Scientist: The target is a prenyltransferase from Gammaproteobacteria. The site is a patch of helices and adjoining loops, and the binder is a 90-residue helical miniprotein.

Target sequence: MNNLAEKKQFNHDVLAPAAEYILQCQRSDGAILWFANGKLDPWDHTEAAMGLAIMGHTQAALKAFDWLQQNQNKNGSWHANYIGEPLQISDAKIETNFVAYPATGLWYCYLATRNKAFLHNYVDMLEAAIDYVVNQQTPQGDIQWALSESEQLPSDALVTACSSICRSLECAIKIMRELGTPKPHWLKAHAKLTAALLHKPECFDRTWESKERFSMDWFYPILAGIYSPVQASERLQARWQEFVEPDMGCRCVSDQPWMTVAESCELTLALVAANRRDEALNLYQKLYRWQDEDGGFWTGYNFKNNNIWPEEKTSWTAAATLLAADALFKITPACNVFIQEPDF

Starting binder: MTDEELEALNHDIGELFYAQPKIYVLNKDYISKEEAQELLDIAADTLKVIYKAHGLPPLTDEEARELANSPEYQEYVREQEEEVRKRRER

Modelled complex:
């Protein structure tokens, strides 16, 4: 299939409705909810902002980071969940991957829009957030997943969360390099986290059940940028039949007959990173059957019971479809943020 | 050691030699000589972890540093530098 035919199939008019749906989930203060009257979490909020930037909604994306800046805790963190009008903390836990992900969002949105406001407006927020996350790194190199001021949480790490933090550290380092104010202690943290992800599997899932049955545990380390394309392809091949239902998509959990659109889009990114672009395109194209008339995508489908499940259309599902499109069709200069390393 | 065991060891070393030079190249214009040594020390410590995981005799600090600074590692660094240069010239 040639790039011109693909670009005609997935042109701006086809892609824009997903971004218009994300806009409907955004409040006037910039907060992007899961859906109208839903909750906000910092990770999904940031992902939605990237989706907006891909389709040219630069001011809406900036407002999303304004919300993060206005709601950052004094220690540099954010809480896991906010809900209500006005938004209030509904889960006070701090998840370190949620705190780091705005670095990925800022770098992505800067590249996608060429707007230096994403770098200059949020430097203090970024520094405080990334220093918070790095302070949670153990001597072994893993980063504690969750913290709470009201209870002692396990000192443990998730492969998926650390993989997301690994990419976010890289993006933070690139931002500070672009600003001319490098942070060598972040570089050291990134090197230690990379080593732990690749070579220290005993650092993860020490106090809870193994997360190996979750598809993100399988493919998300590829999005961290720590594997060559050959190594990424080998990783995908090793467990492909466990997670991928033919002609359907990616299971969220290996032993459940439930695919999701968002994880299938993230797997699409991993396939592009693995130089398996034809498979990525084939997977991606089939996900459009789940787009609703308002531009939003249904979250998932139970292919044993033959029903949409849950009956939710989230802003971050719509954003995932735009992130995958950017990587596949090179829509913006940000198209490689989750794919190739290094890109300087 | 068997051929299978050697292939597994070399796979893990190959992952190290891909990932750690990439980190150096990402930041070479912004780090001191001392900071570059710290990255090499992380690679050396990782080689010790790899050897232990494969049931091999522990590497001394000197042996691990020699492997991490080997001509093979330095070739990965040069390859990453050239790849970055080509992408910037596009």
């Amino acid at each position: 299939m040639n790039n011109l035919a693909e670009k005609k199939q997935f042109n701006h008019d086809v892609l824009a409705p997903a971004a218009e749906y994300i806009l409907q989930c955004q409040r006037s203060d910039g907060a992007i909810l899961w859906f109208a009257n839903g909750k906000l979490d910092p990770w999904d909020h940031t992902e939605a902002a990237m989706g907006l930037a891909i389709m040219g909604h630069t001011q809406a994306a900036l407002k999303a980071f304004d919300w993060l800046q206005q709601n950052q805790n004094k220690n540099g963190s954010w809480h896991a969940n906010y809900i209500g009008e006005p938004l209030q903390i509904s889960d006070a836990k701090i998840e370190t991957n949620f705190v780091a992900y705005p670095a990925t969002g800022l770098w992505y949105c800067y590249l996608a829009t060429r707007n230096k406001a994403f770098l200059h407006n949020y430097v203090d927020m970024l520094e405080a957030a990334i220093d918070y996350v790095v302070n949670q790194q153990t001597p072994q190199g893993d980063i504690q997943w969750a913290l709470s001021e009201s209870e002692q949480l396990p000192s443990d790490a998730l492969v998926t969360a650390c993989s997301s933090i690994c990419r976010s550290l890289e993006c933070a380092i690139k931002i500070m390099r672009e600003l001319g104010t490098p942070k060598p202690h972040w570089l050291k943290a990134h090197a230690k986290l990379t080593a732990a992800l690749l070579h220290k599997p005993e650092c993860f899932d020490r106090t809870w059940e193994s997360k190996e049955r979750f598809s993100m545990d399988w493919f998300y380390p590829i999005l961290a940028g720590i594997y060559s394309p050959v190594q990424a392809s080998e990783r995908l091949q090793a467990r492909w039949q466990e997670f991928v239902e033919p002609d359907m998509g990616c299971r969220c959990v290996s032993d459940q007959p439930w695919m999701t659109v968002a994880e299938s889009c993230e797997l699409t990114l991993a396939l592009v990173a693995a130089n398996r672009r034809d498979e990525a395109l084939n997977l991606y194209q089939k996900l459009y059957r789940w787009q609703d008339e308002d531009g939003g995508f249904w979250t998932g489908y139970n292919f044993k019971n033959n029903n949409i499940w849950p009956e939710e259309k989230t802003s971050w599902t719509a954003a995932a479809t735009l992130l995958a499109a950017d990587a596949l069709f090179k829509i913006t200069p940000a198209c490689n943020v989750f794919i190739q390393e290094p890109d300087f | 050691m068997t051929d299978e065991e050697l292939e597994a060891l070399n796979h893990d070393i190959g992952e190290l030699f891909y990932a750690q030079p990439k980190i150096y190249v990402l930041n070479k214009d912004y780090i001191s000589k001392e900071e570059a040594q710290e990255l090499l020390d992380i690679a050396a410590d990782t080689l010790k972890v790899i050897y232990k995981a494969h049931g091999l005799p522990p590497l001394t600090d000197e042996e691990a540093r020699e492997l991490a600074n080997s001509p093979e590692y330095q070739e990965y660094v040069r390859e990453q530098e050239e790849e970055v240069r080509k992408r910037r010239e596009r």

Colleague: Structures and outcomes here are computed, so every verdict reflects how a modelled interface scores rather than a measurement. Each variant is compared with the template, the best design so far.

Scientist: What does I50K do in the binder's second helix?

Colleague: It gives a large predicted loss. Binder Ile50 rests against target His199, whereas lysine leaves no reliable binding pose. A flexible, charged chain probably covers that ring poorly.

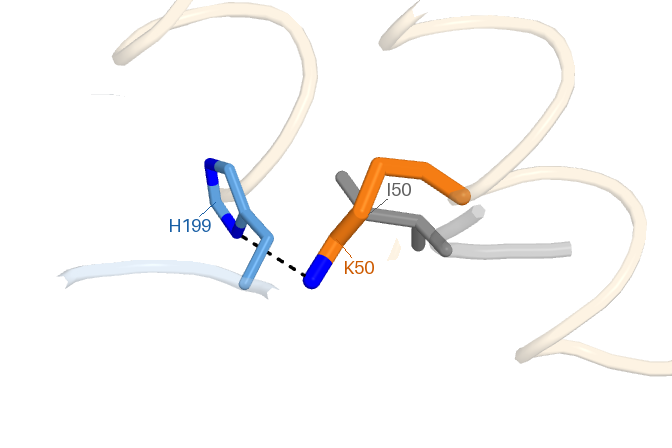
I50K beside target His199, with the old side chain gray, the new one orange and target residues blue. Each close-up shows one of several predicted models, with close polar atoms joined by dashes; the text goes by what most predictions agree on, which may be fewer bonds.

Scientist: And L26D, in the first helix?

Colleague: That is a predicted gain, and it becomes the template. Binder Leu26 lies against target Lys174 and Phe344, while aspartate just grazes target Arg177; its negative charge may suit these basic neighbors. Binder Gly14 also gains a backbone hydrogen bond to target Gln231, although binder Lys22, Ile23 and Tyr30 lose their links to target Gly225, Leu187 and Pro182, respectively.

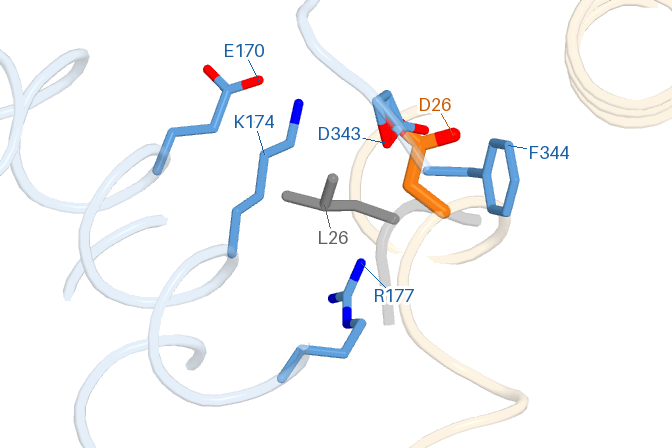
L26D near target Lys174, Arg177 and Phe344.

Scientist: What about D12N, earlier in that helix?

Colleague: It is far inferior by the score. Binder Asp12 only brushes target His199, yet with asparagine the binder cannot be placed confidently. The charge may matter, but so light a contact hardly explains the loss.

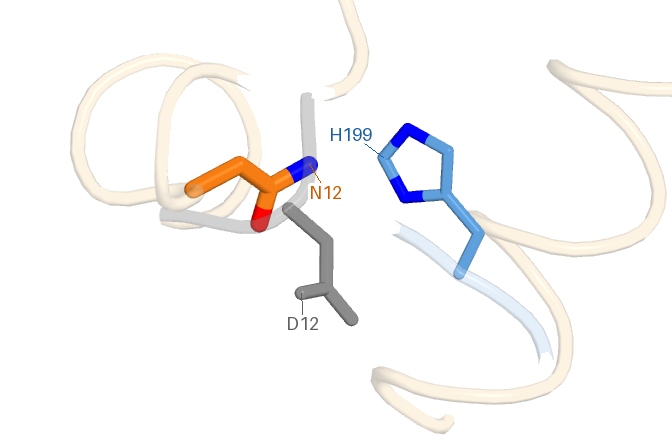
D12N overlaid on the template's pose, beside target His199.

Scientist: Suppose the first helix takes A19M and Y30P together?

Colleague: A large predicted loss follows. Binder Ala19 sits lightly against target Thr194, Leu198 and Ile226, and binder Tyr30 against target Arg177; the variant has no dependable pose. Methionine could crowd the interface and proline could distort the helix, but their effects aren't separated.

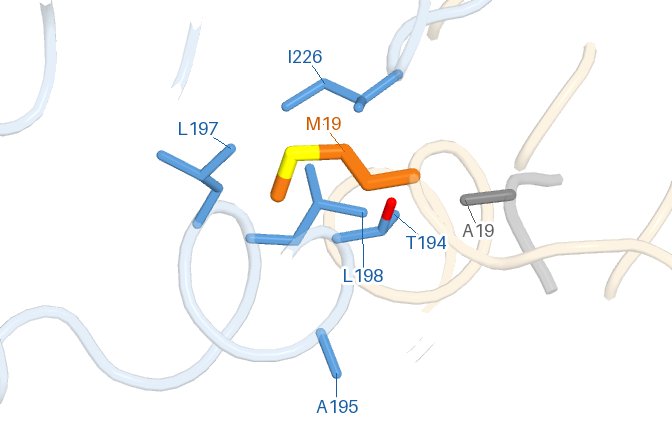
A19M overlaid on the template's pose, near target Thr194, Leu198 and Ile226.

Scientist: And A19G alone?

Colleague: Also far inferior by the score, with the placement uncertain. Glycine removes the methyl group facing those same target residues and tends to loosen helices, and either could contribute.

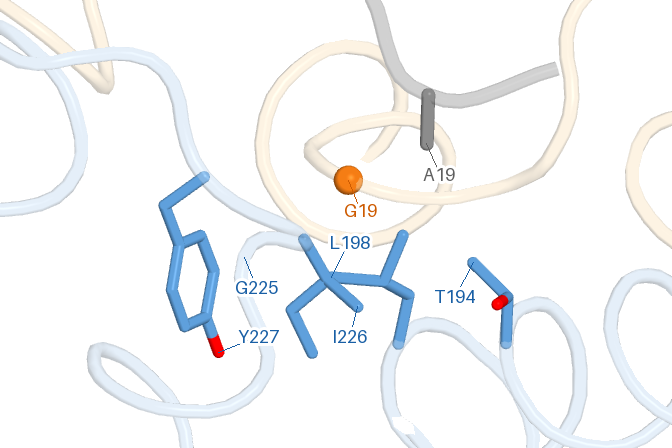
A19G overlaid on the template's pose, facing target Thr194, Leu198 and Ile226.

Scientist: How do E35I and E38W fare in the second helix?

Colleague: They bring a large predicted loss. Binder Glu35 meets target Pro184 and binder Glu38 meets target Lys188, but the variant finds no convincing pose. Hydrophobic replacements may sacrifice attraction to that lysine, though neither substitution is isolated.

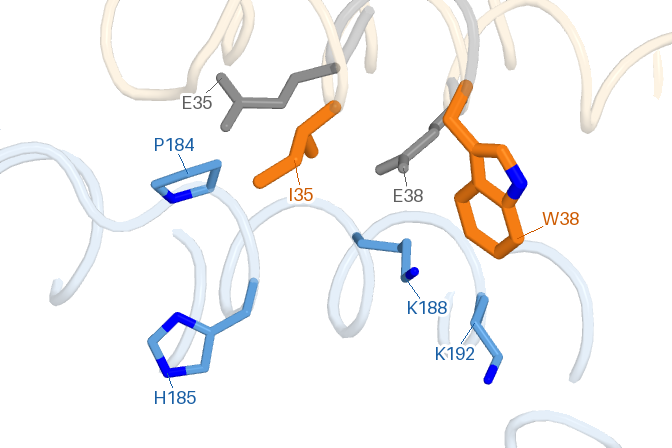
E35I and E38W overlaid on the template's pose, near target Pro184 and Lys188.

Scientist: What happens with I23R, in the first helix?

Colleague: By the score, it is far inferior. Binder Ile23 nestles against target His190, Ala191 and Thr194. Arginine reaches target Leu187 too and hydrogen-bonds to His190 and Thr194, but those bonds may not repay the cost of partly burying a charge.

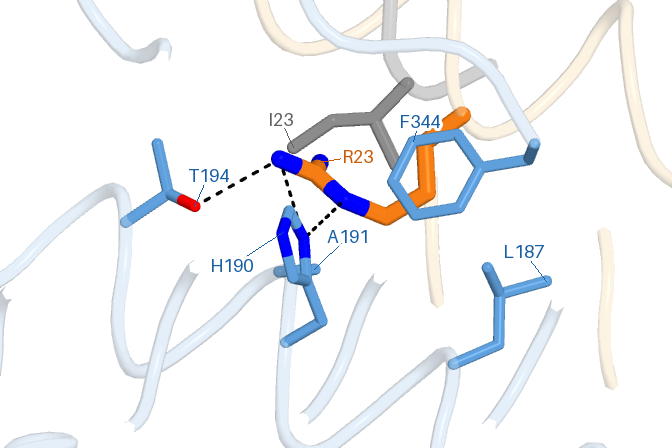
I23R among target Leu187, His190, Ala191 and Thr194.

Scientist: And Y30H with I50E?

Colleague: The predicted loss is large. Binder Tyr30 and Ile50 lean on target Arg177 and His199, respectively, and no trustworthy pose remains after the swap. Either the smaller ring or the new charge could be responsible.

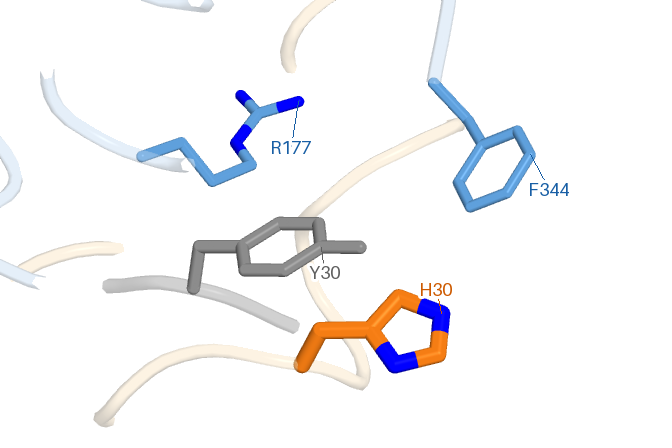
Y30H overlaid on the template's pose, near target Arg177 and Phe344.

Scientist: What does I23K give?

Colleague: A large predicted loss. Isoleucine's fit against target His190, Ala191 and Thr194 gives way to an uncertain placement. Like arginine, lysine suggests that this spot tolerates a long, positive chain poorly.

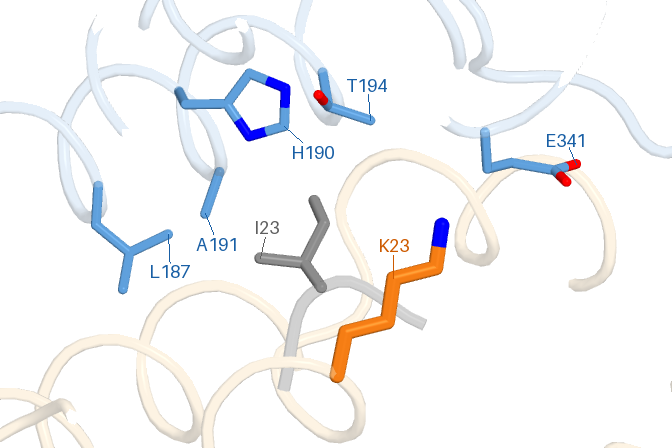
I23K overlaid on the template's pose, by target His190, Ala191 and Thr194.

Scientist: How about Y30H with L39F in the second helix?

Colleague: That variant is far inferior by the score. Binder Tyr30 and Leu39 touch target Arg177 and Leu187, respectively, but neither replacement keeps a stable contact. The binder shifts, losing its Gly14 hydrogen bond and its Glu15 packing against target Leu198 and Tyr227. Neither substitution can be blamed alone.

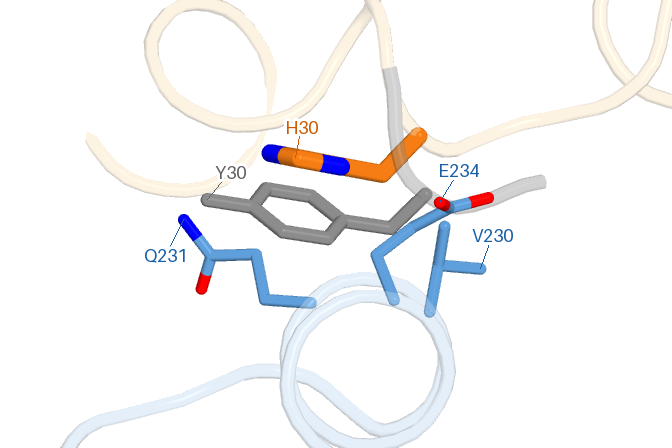
Y30H with the old binder overlaid on the new pose, near target Val230, Gln231 and Glu234.

Scientist: And E15F with I23L, both in the first helix?

Colleague: Together they produce a large predicted loss. Binder Phe15 keeps glutamate's contacts with target Leu198 and Tyr227 and adds Gln231. Binder Leu23 keeps target His190 but trades Ala191 and Thr194 for Leu187, and binder Gln20 loses its hydrogen bond to the Ala191 backbone. Isoleucine's branching may fit better, though phenylalanine's bulk could also matter.

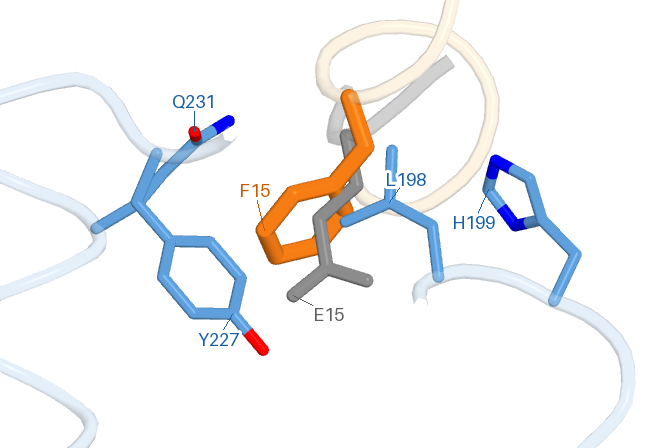
E15F beside target Leu198, Tyr227 and Gln231.

Scientist: What about A19K with R88K in the fourth helix?

Colleague: The pair is far inferior by the score. Binder Lys19 presses on target Thr194 and Ile226, which alanine only grazes, and hydrogen-bonds to the target's Gly225 backbone. However, the binder's Gly14 bond disappears and its Tyr18 leaves target Ile226, suggesting crowding. Binder position 88 makes no lasting contact either way.

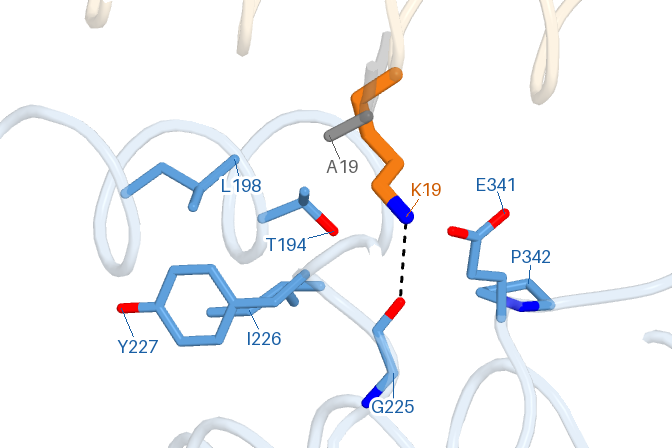
A19K near target Thr194, Gly225 and Ile226.

Scientist: And A19L by itself?

Colleague: It is a predicted loss, though a milder one. Binder Leu19 fits against target Thr194, Ile226 and Pro342, and contacts form elsewhere with target Pro342 and Phe344. Yet binder Gly14, Glu15 and Tyr18 lose target Gln231, Tyr227 and Ile226, respectively. Taken with glycine's result, this suggests alanine is about the size that fits.

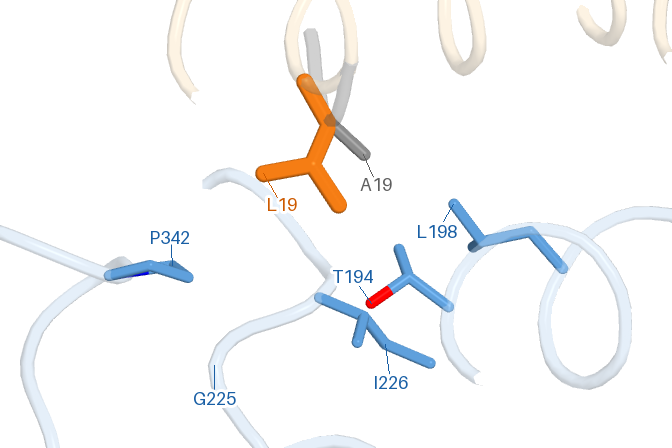
A19L near target Thr194, Ile226 and Pro342.

Scientist: What comes of V49S in the second helix, with R88Y?

Colleague: A large predicted loss. Binder Val49 rests on target Lys200, which serine scarcely reaches. Binder Tyr88 finds target Pro229, but the same Gly14, Glu15 and Tyr18 contacts vanish. Either reduced nonpolar packing or the new ring might unsettle the first helix.

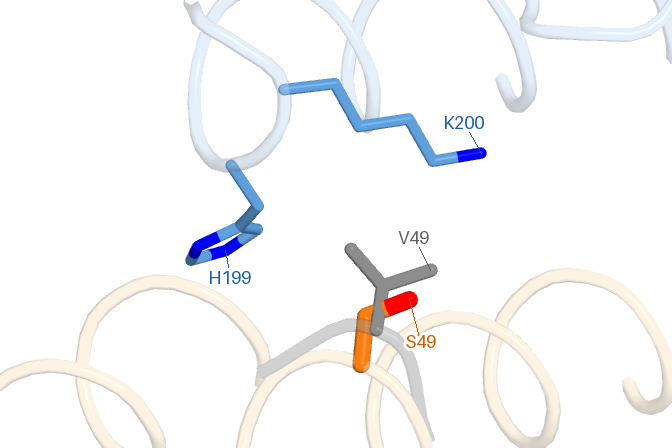
V49S beside target His199 and Lys200.

Scientist: And I50T?

Colleague: It is far inferior by the score, with no reliable pose. Threonine is branched like isoleucine but smaller and polar. Along with lysine and glutamate here, it suggests that target His199 favors a hydrophobic partner at this position.

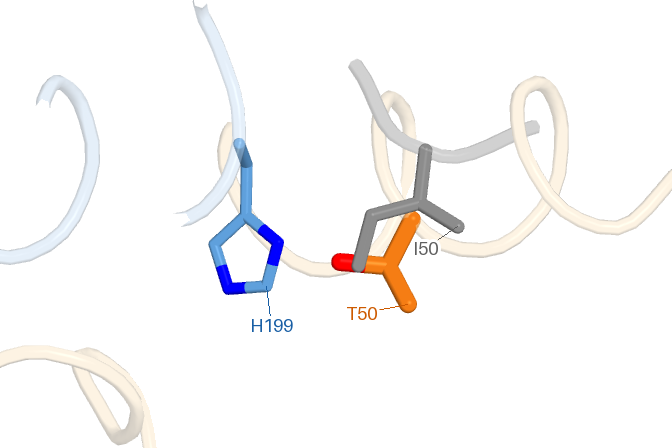
I50T overlaid on the template's pose, beside target His199.

Scientist: How does E15L do with Q80R in the fourth helix?

Colleague: That variant is superior by the score and becomes the template. Binder Leu15 retains target Leu198 and Tyr227 and adds Gln231, while binder Asp12 gains a hydrogen bond to target His199. Leucine plausibly suits this largely nonpolar patch better than glutamate. Binder position 80 has no persistent contact before or after, but its contribution cannot be excluded.

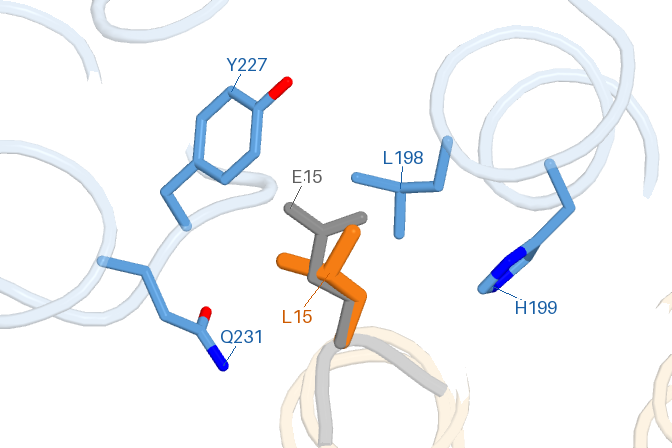
E15L among target Leu198, His199, Tyr227 and Gln231.

Scientist: Which design is best overall?

Colleague: The one carrying L26D, E15L and Q80R, a large predicted gain over the start, with a confidently modelled interface.

Final binder: MTDEELEALNHDIGLLFYAQPKIYVDNKDYISKEEAQELLDIAADTLKVIYKAHGLPPLTDEEARELANSPEYQEYVREREEEVRKRRER

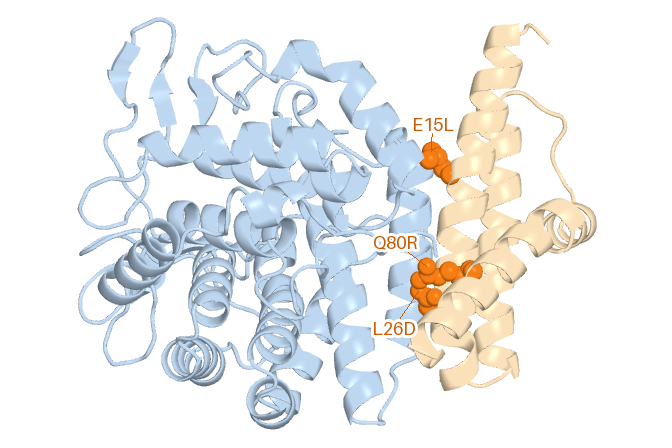
The final complex, with the target pale blue, the binder pale orange and the substituted side chains as orange spheres.

Scientist: So what does this target want from a binder?

Colleague: The predictions favor an interface carried by the first two helices: binder Ile23 against target His190, Ala191 and Thr194, binder Ile50 on target His199, and a small binder Ala19 near target Ile226. Acidic side chains suit binder positions 12 and 26, near target His199 and Arg177. With less certainty, since the evidence comes from paired substitutions, they favor binder Leu15 on target Leu198 and Tyr227, and keeping the binder's aromatic Tyr30, acidic Glu35 and Glu38, and nonpolar Leu39 and Val49.

On the binder, they disfavor positive charge at 23, polar residues at 50, asparagine at 12, and either glycine or bulk at 19. Extra contacts alone are no assurance of a predicted gain, especially when they displace existing ones.